# Reshaping a nanobody against a bacterial phosphatase domain

The surface this nanobody covers is made mostly of loops, rich in arginine and aromatic side chains. It belongs to a bacterial protein containing a phosphotyrosine protein phosphatase I domain. All structures and outcomes here are computed predictions, untested by experiment.

Target sequence: MNLMLNGLTNSKDTFSIQSRWFSQGGYFPPFLIFMNALFICSRNQWRSPTAETVFRRYPNVQARSAGTSPNARHTVSINDIAWADKIFVMEQKHKSRLQAQFPRALQYKEMIVLDIPDDYRYMDEELIEILKESVEPYLSR

Starting nanobody: QVQLQESGGGLVQAGGSLRLSCAASGSISSNYSWTWYRQAPGKQREWVATMYPGDIPLYASSVEGRFTLSRDNAKNTVYLQMNSLKPEDTAVYYCNLYSPGDDYWGQGTQVTVSS

Structure prediction before any mutation:
Amino acid sequence: MNLMLNGLTNSKDTFSIQSRWFSQGGYFPPFLIFMNALFICSRNQWRSPTAETVFRRYPNVQARSAGTSPNARHTVSINDIAWADKIFVMEQKHKSRLQAQFPRALQYKEMIVLDIPDDYRYMDEELIEILKESVEPYLSR
Amino acid sequence: QVQLQESGGGLVQAGGSLRLSCAASGSISSNYSWTWYRQAPGKQREWVATMYPGDIPLYASSVEGRFTLSRDNAKNTVYLQMNSLKPEDTAVYYCNLYSPGDDYWGQGTQVTVSS
Repeated sequence: MNLMLNGLTNSKDTFSIQSRWFSQGGYFPPFLIFMNALFICSRNQWRSPTAETVFRRYPNVQARSAGTSPNARHTVSINDIAWADKIFVMEQKHKSRLQAQFPRALQYKEMIVLDIPDDYRYMDEELIEILKESVEPYLSR
Repeated sequence: QVQLQESGGGLVQAGGSLRLSCAASGSISSNYSWTWYRQAPGKQREWVATMYPGDIPLYASSVEGRFTLSRDNAKNTVYLQMNSLKPEDTAVYYCNLYSPGDDYWGQGTQVTVSS
């Protein structure tokens, strides 16, 4: 890999990334930062699966989602926490639940609270825009 | 109040096909996700596929390309077409209907894939 993934690799995916980031408010990092992003809500049905679907399309991002409830589509595990570079929770209550359940695994993990209420369907256009706005700054640092 | 009934399970040889049905009784808004889960003996429940509002399907990687969701709105029914079945697909398959505040489960239908 080049010192800089600045499009000199002849990769169309690299060029598409640059164009997309400019379209979304002008952030263009000098290097791609590869990241395992874990998205968390309660049931892993609507908000966090939307985030997973949106951000797995970013070439530098591996995205997973999980829920804090034992009845979630995928209940969060210690393996998910270990895998994650950054954890994005939809509400403060999700952060509190994770800290209570996995205190050691989270000791040095960055958790970001997005403050996105449970008001959105899966792939809701407004939710997608809020997620991009809230999450993208953390993908470039 | 909603009740769910799964059907279409049975015994099939590896490589075969089955079509599961999940029929809902009662009024169903367009605001529900229809999810298939499966659980083999001694294992945790595993997500299989979800039909989101707007007829947007999502599949677990273990079944993508082999399983297909469809919906018949007139019958309040979601189908899971299962092709190229493998012994590891053997499980009780459960239908779930979910919306914030509502969580309905069926009783399950057994699928057995023999080698």

Numbering runs sequentially along each chain, without an antibody scheme. Initially, binder N31 and S33 hydrogen-bond to target R121 and W46, while binder Y52 lies against target Q45, W46 and Y122. Framework residues Y37 and W47 meet target R73, and binder D103 forms a salt bridge with target R43. Every substitution is made in the binder, on the running best.

## Y98R

Problem: How does arginine fare in place of this CDR3 tyrosine?

Solution: Y98R comes out behind in the prediction and is dropped. The tyrosine rests against target R43 and Q45. Arginine keeps the Q45 contact and hydrogen-bonds to the target's N71 backbone, but brings positive charge near R43. The binder shifts, gaining some contacts while losing its hydrogen bonds to R121 and W46 and the D103 salt bridge, losses that may outweigh the gains.

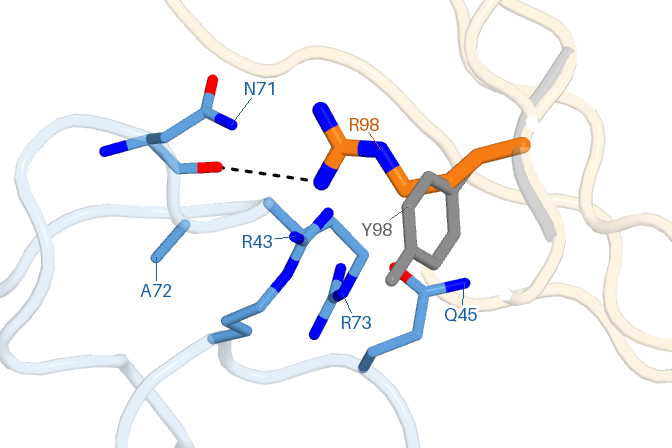
Y98R, with the old binder laid onto the new pose, shows the old side chain in gray, the new in orange, and target R43, Q45, N71 and R73 in blue. In every panel, a dashed line is a polar contact in that particular model; the description keeps to bonds found in a majority of the models.

## T50S/L58F/P100E

Problem: What follows from two CDR2 substitutions and an acid in CDR3?

Solution: The calculation strongly disfavors this mutant and cannot place it reliably. Binder T50 and L58 only graze the target, whereas P100 sits against target W46. Glutamate may suit that ring poorly, but the three effects cannot be separated.

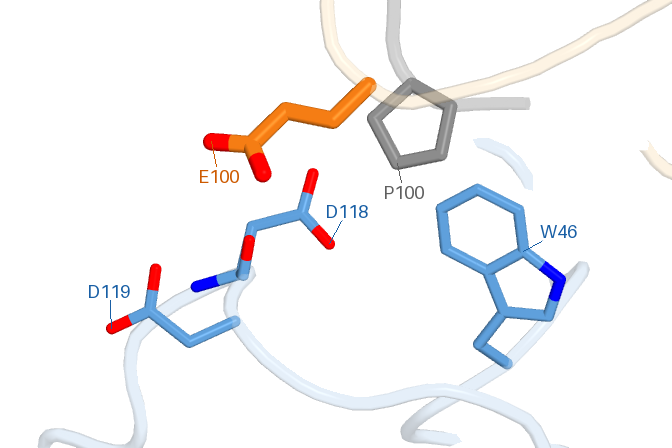
P100E is shown with target W46, D118 and D119.

## S33D/P53S/Y98R

Problem: What happens when Y98R is joined by substitutions in CDR1 and CDR2?

Solution: The modelled interface improves, and this mutant becomes the running best. Where serine bonded only to target W46, D33 hydrogen-bonds to both Q45 and W46 and forms a salt bridge with R121. S53 largely gives up proline's contact with R121. Binder R98, still near the charge of target R43, lies along R43, Q45 and W46 and hydrogen-bonds to Q45.

Aspartate plausibly suits this pocket of hydrogen-bond donors and positive charge, though no mutant isolates it. The effect of Y98R evidently depends on its company.

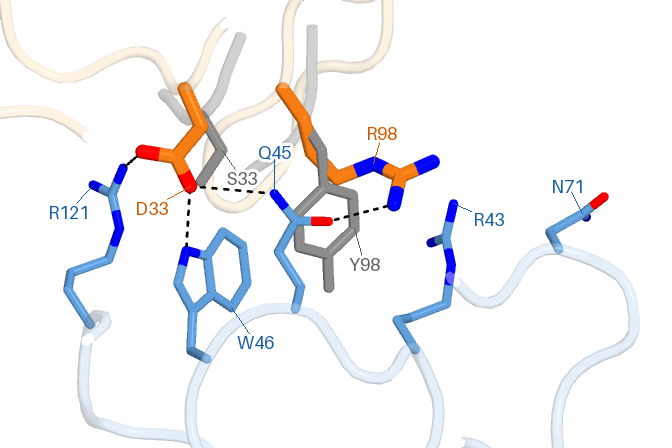
Y98R and S33D are shown with target R43, Q45, W46, N71 and R121.

## G54S

Problem: Does it matter if this CDR2 glycine gains a side chain?

Solution: G54S is favored by the calculation and carried forward. Neither residue makes lasting contact with the target, so contacts do not explain the gain. Serine might restrain the loop.

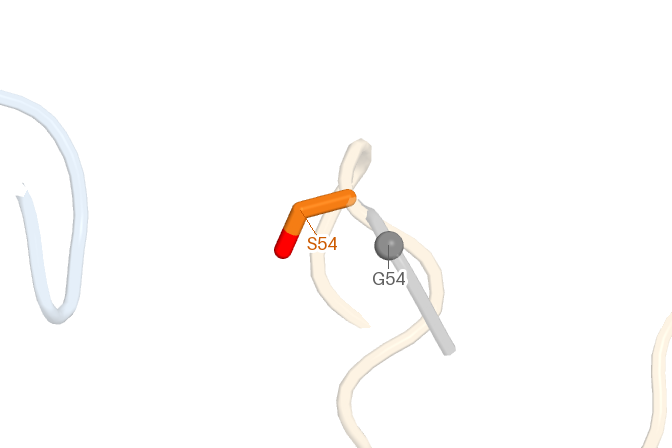
G54S is shown with no target residue close enough to draw.

## S99T

Problem: What does one extra methyl group do in CDR3?

Solution: S99T comes out far behind and is discarded. Serine and threonine both just brush target R43 and W46, leaving the result unexplained. Branching near the backbone may disturb the loop's shape.

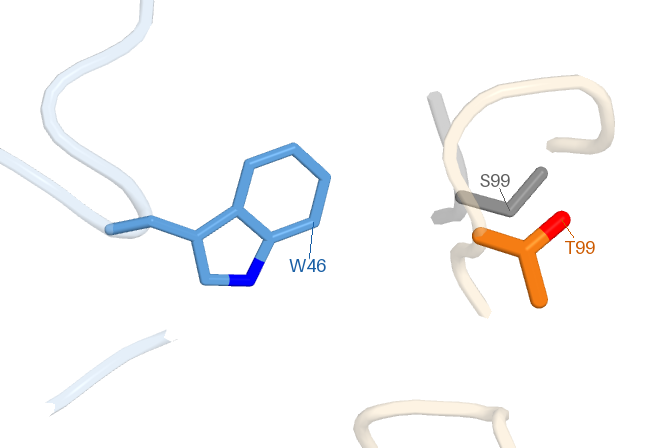
S99T is shown beside target W46.

## Y52F/Y59R/P100F

Problem: How do two phenylalanines and an arginine fare across CDR2 and CDR3?

Solution: The prediction turns sharply against this mutant, with no dependable binding arrangement. Phenylalanine lacks the hydroxyl that lets binder Y52 hydrogen-bond to the target's Q45 backbone, and replacing P100 adds bulk beside target W46. Either could matter, as could the change at binder Y59, although it has no regular target partner.

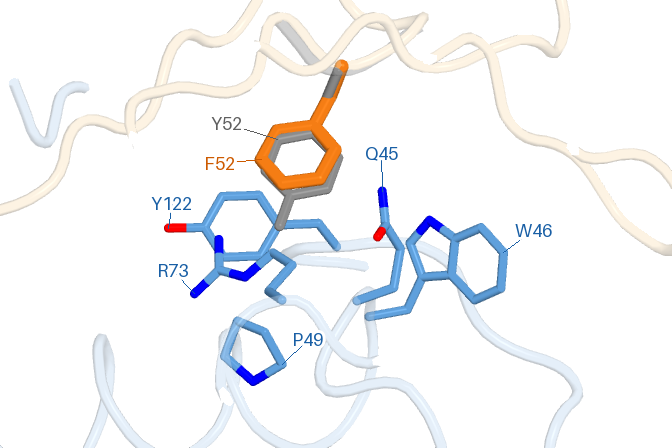
Y52F, laid onto the earlier pose, is shown with target Q45, W46, P49, R73 and Y122.

## D33R/T35L/S99D

Problem: What if position 33 reverses charge while 35 gains leucine and 99 aspartate?

Solution: This combination is heavily disfavored, and its placement is uncertain. Arginine would replace D33's salt bridge with a positive charge facing target R121. Repulsion is plausible, but the substitutions at the lightly contacting binder T35 and S99 may contribute.

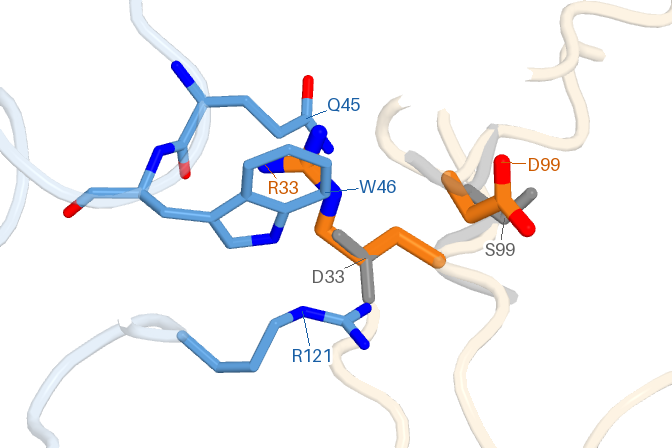
D33R and S99D, laid onto the earlier pose, are shown with target Q45, W46 and R121.

## L58W

Problem: How is a large aromatic received at this CDR2 position?

Solution: The modelled interface deteriorates, so leucine stays. L58 leans on target Y122, and tryptophan reaches P49 and R73 as well. However, the binder moves: Y52 loses target W46, I56 loses Y122, and framework R45 loses its hydrogen bond to the target's A72 backbone. Despite new contacts with target N71 and Q45, the bulk seems to unsettle the fit.

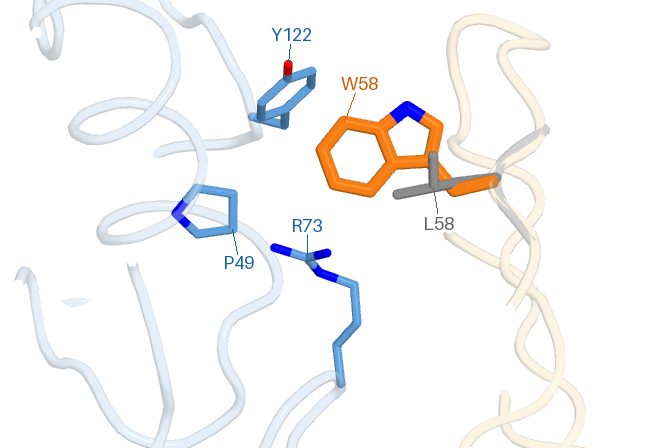
L58W, with the old binder laid onto the new pose, is shown with target P49, R73 and Y122.

## D33E/T35A/S99T

Problem: What comes of a longer acid, combined with alanine at 35 and threonine at 99?

Solution: The mutant falls far behind, and the calculation settles on no convincing complex. Glutamate keeps the charge but may overshoot D33's bonds to target Q45, W46 and R121. Since S99T is already strongly disfavored alone, neither D33E nor T35A can be judged separately.

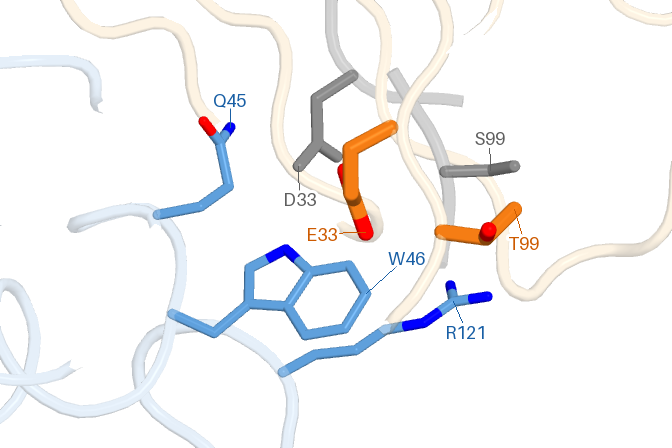
D33E and S99T are shown with target Q45, W46 and R121.

## Y52R

Problem: What is the effect of exchanging this CDR2 tyrosine for arginine?

Solution: Y52R is strongly disfavored, leaving no trustworthy docking position. Tyrosine contacts target W46 and Y122 while hydrogen-bonding to the Q45 backbone. A flexible, charged chain probably cannot do both jobs.

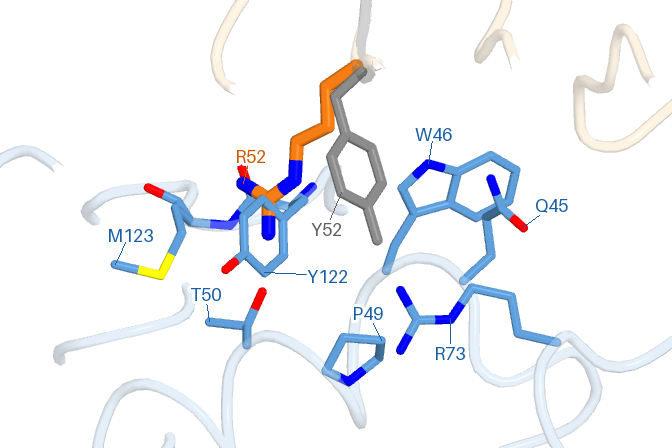
Y52R, laid onto the earlier pose, is shown with nearby target residues including Q45, W46, R73 and Y122.

## Y59F/R98S/P100W

Problem: How does the design respond when position 98 shrinks, 100 grows and 59 loses its hydroxyl?

Solution: It comes out well behind the running best, without a reliable modelled complex. Serine is probably too short for R98's hydrogen bonds to target Q45 and N71, and tryptophan may crowd target W46. Binder Y59 makes no persistent contact. No single cause is isolated.

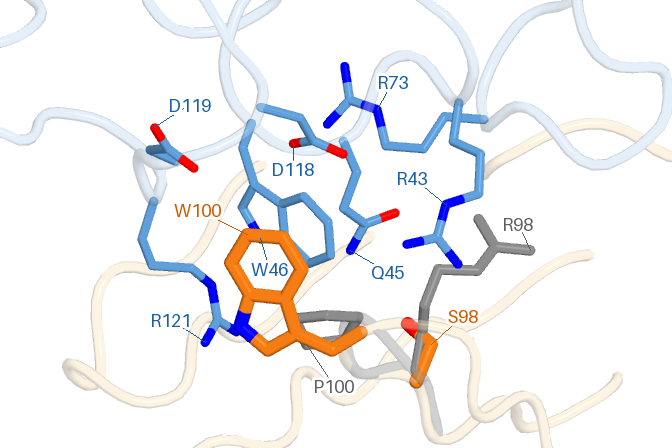
R98S and P100W, laid onto the earlier pose, are shown with target residues including R43, Q45, W46 and R121.

## I56F

Problem: What changes when this CDR2 isoleucine becomes aromatic?

Solution: The modelled interface deteriorates markedly, and I56 is retained. Both side chains lie against target Y122, so the contacts offer no clear explanation. Isoleucine's compact shape may simply fit better.

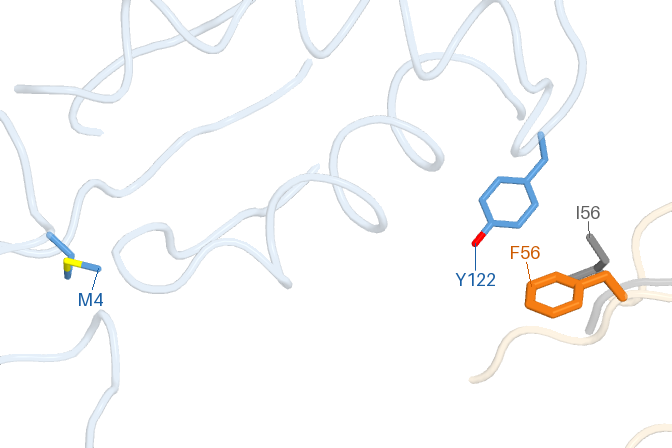
I56F is shown with target M4 and Y122.

## T35S

Problem: What does removing a methyl group do in CDR1?

Solution: T35S comes out ahead and joins the running best. Both residues only skim target Q45, but the backbone of binder S99 gains a hydrogen bond to target R43. The smaller side chain may let CDR3 settle into place.

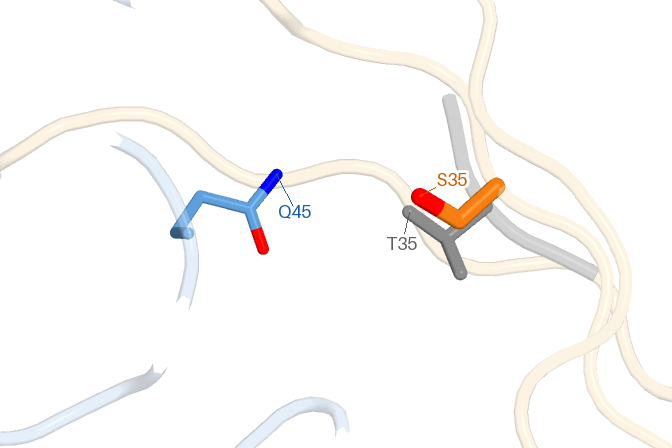
T35S is shown beside target Q45.

## D33H

Problem: How does histidine compare with aspartate here?

Solution: The calculation disfavors D33H by a wide margin and finds no secure placement. Histidine is bulkier and lacks the negative charge that pairs with target R121. This single substitution supports the inference that D33's bonds to target Q45, W46 and R121 anchor the binder.

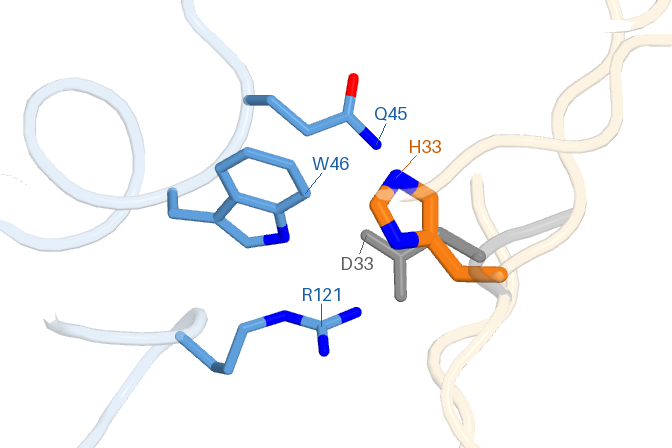
D33H, laid onto the earlier pose, is shown with target Q45, W46 and R121.

## S53E

Problem: What does an acid do at this CDR2 position?

Solution: S53E falls far behind, with its position on the target unresolved. Serine grazes target R121, so glutamate might seem complementary. Binder D33 already pairs with that arginine, however, and a second acid may crowd or repel it.

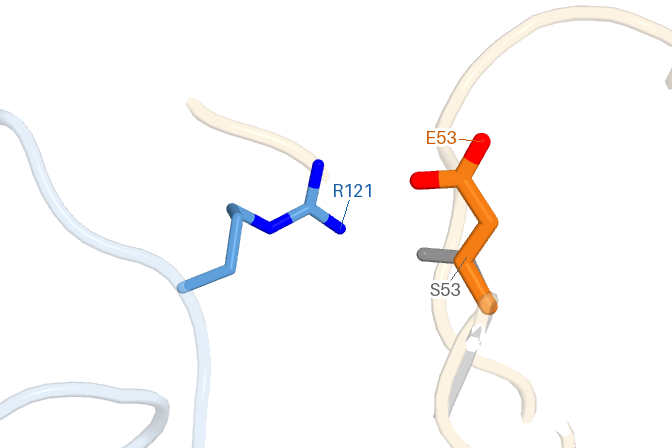
S53E, laid onto the earlier pose, is shown with target R121.

## N31D

Problem: What if this CDR1 amide becomes an acid of similar size?

Solution: N31D is strongly disfavored and is dropped. It keeps its backbone hydrogen bond to target R121 and adds a salt bridge. Other contacts appear too, but binder Y37 loses target R73, binder R45 loses A72, and binder Y52 loses W46. The added attraction may pull the interface out of alignment.

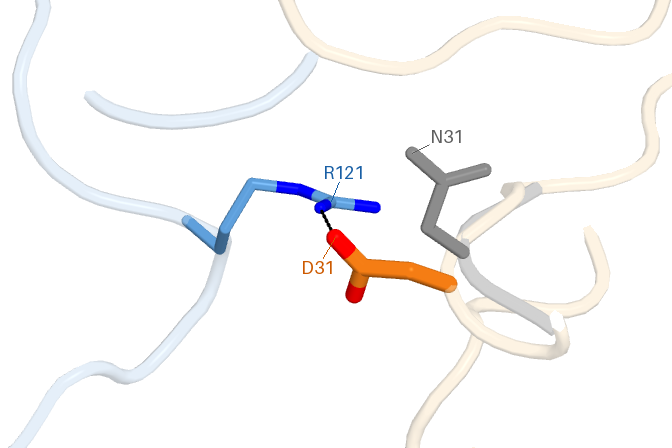
N31D is shown beside target R121.

## The resulting design

The overall best carries S33D/T35S/P53S/G54S/Y98R. It comes out far ahead of the start, with a confidently predicted interface.

Final nanobody: QVQLQESGGGLVQAGGSLRLSCAASGSISSNYDWSWYRQAPGKQREWVATMYSSDIPLYASSVEGRFTLSRDNAKNTVYLQMNSLKPEDTAVYYCNLRSPGDDYWGQGTQVTVSS

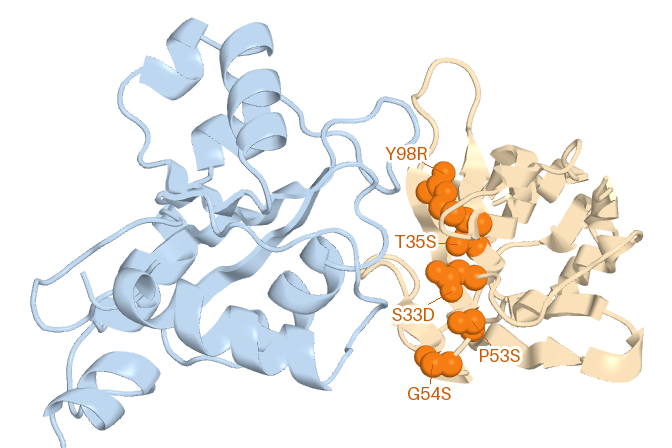
The final complex shows the target in pale blue, the binder in pale orange, and side chains differing from the start as orange spheres.

## What this target wants

The predictions favor a short acid at binder position 33, linking target Q45, W46 and R121, and tyrosine at 52, combining ring contacts with a hydrogen bond. Aliphatic I56 and L58 suit target Y122, while framework Y37, W47 and R45 hold the target's A72–R73 stretch. In CDR3, R98 reaches target Q45 and N71, though it is favored only alongside S33D/P53S. Binder P100 meets target W46, and every mutant replacing it falls behind, always with other substitutions present.

Serine is preferred at binder positions 35, 54 and 99. The calculations argue against aromatics at 56 or 58, branching at 99, and extra acids at 31 or 53. On this surface, an added salt bridge or a larger contact can come at the expense of the predicted fit elsewhere.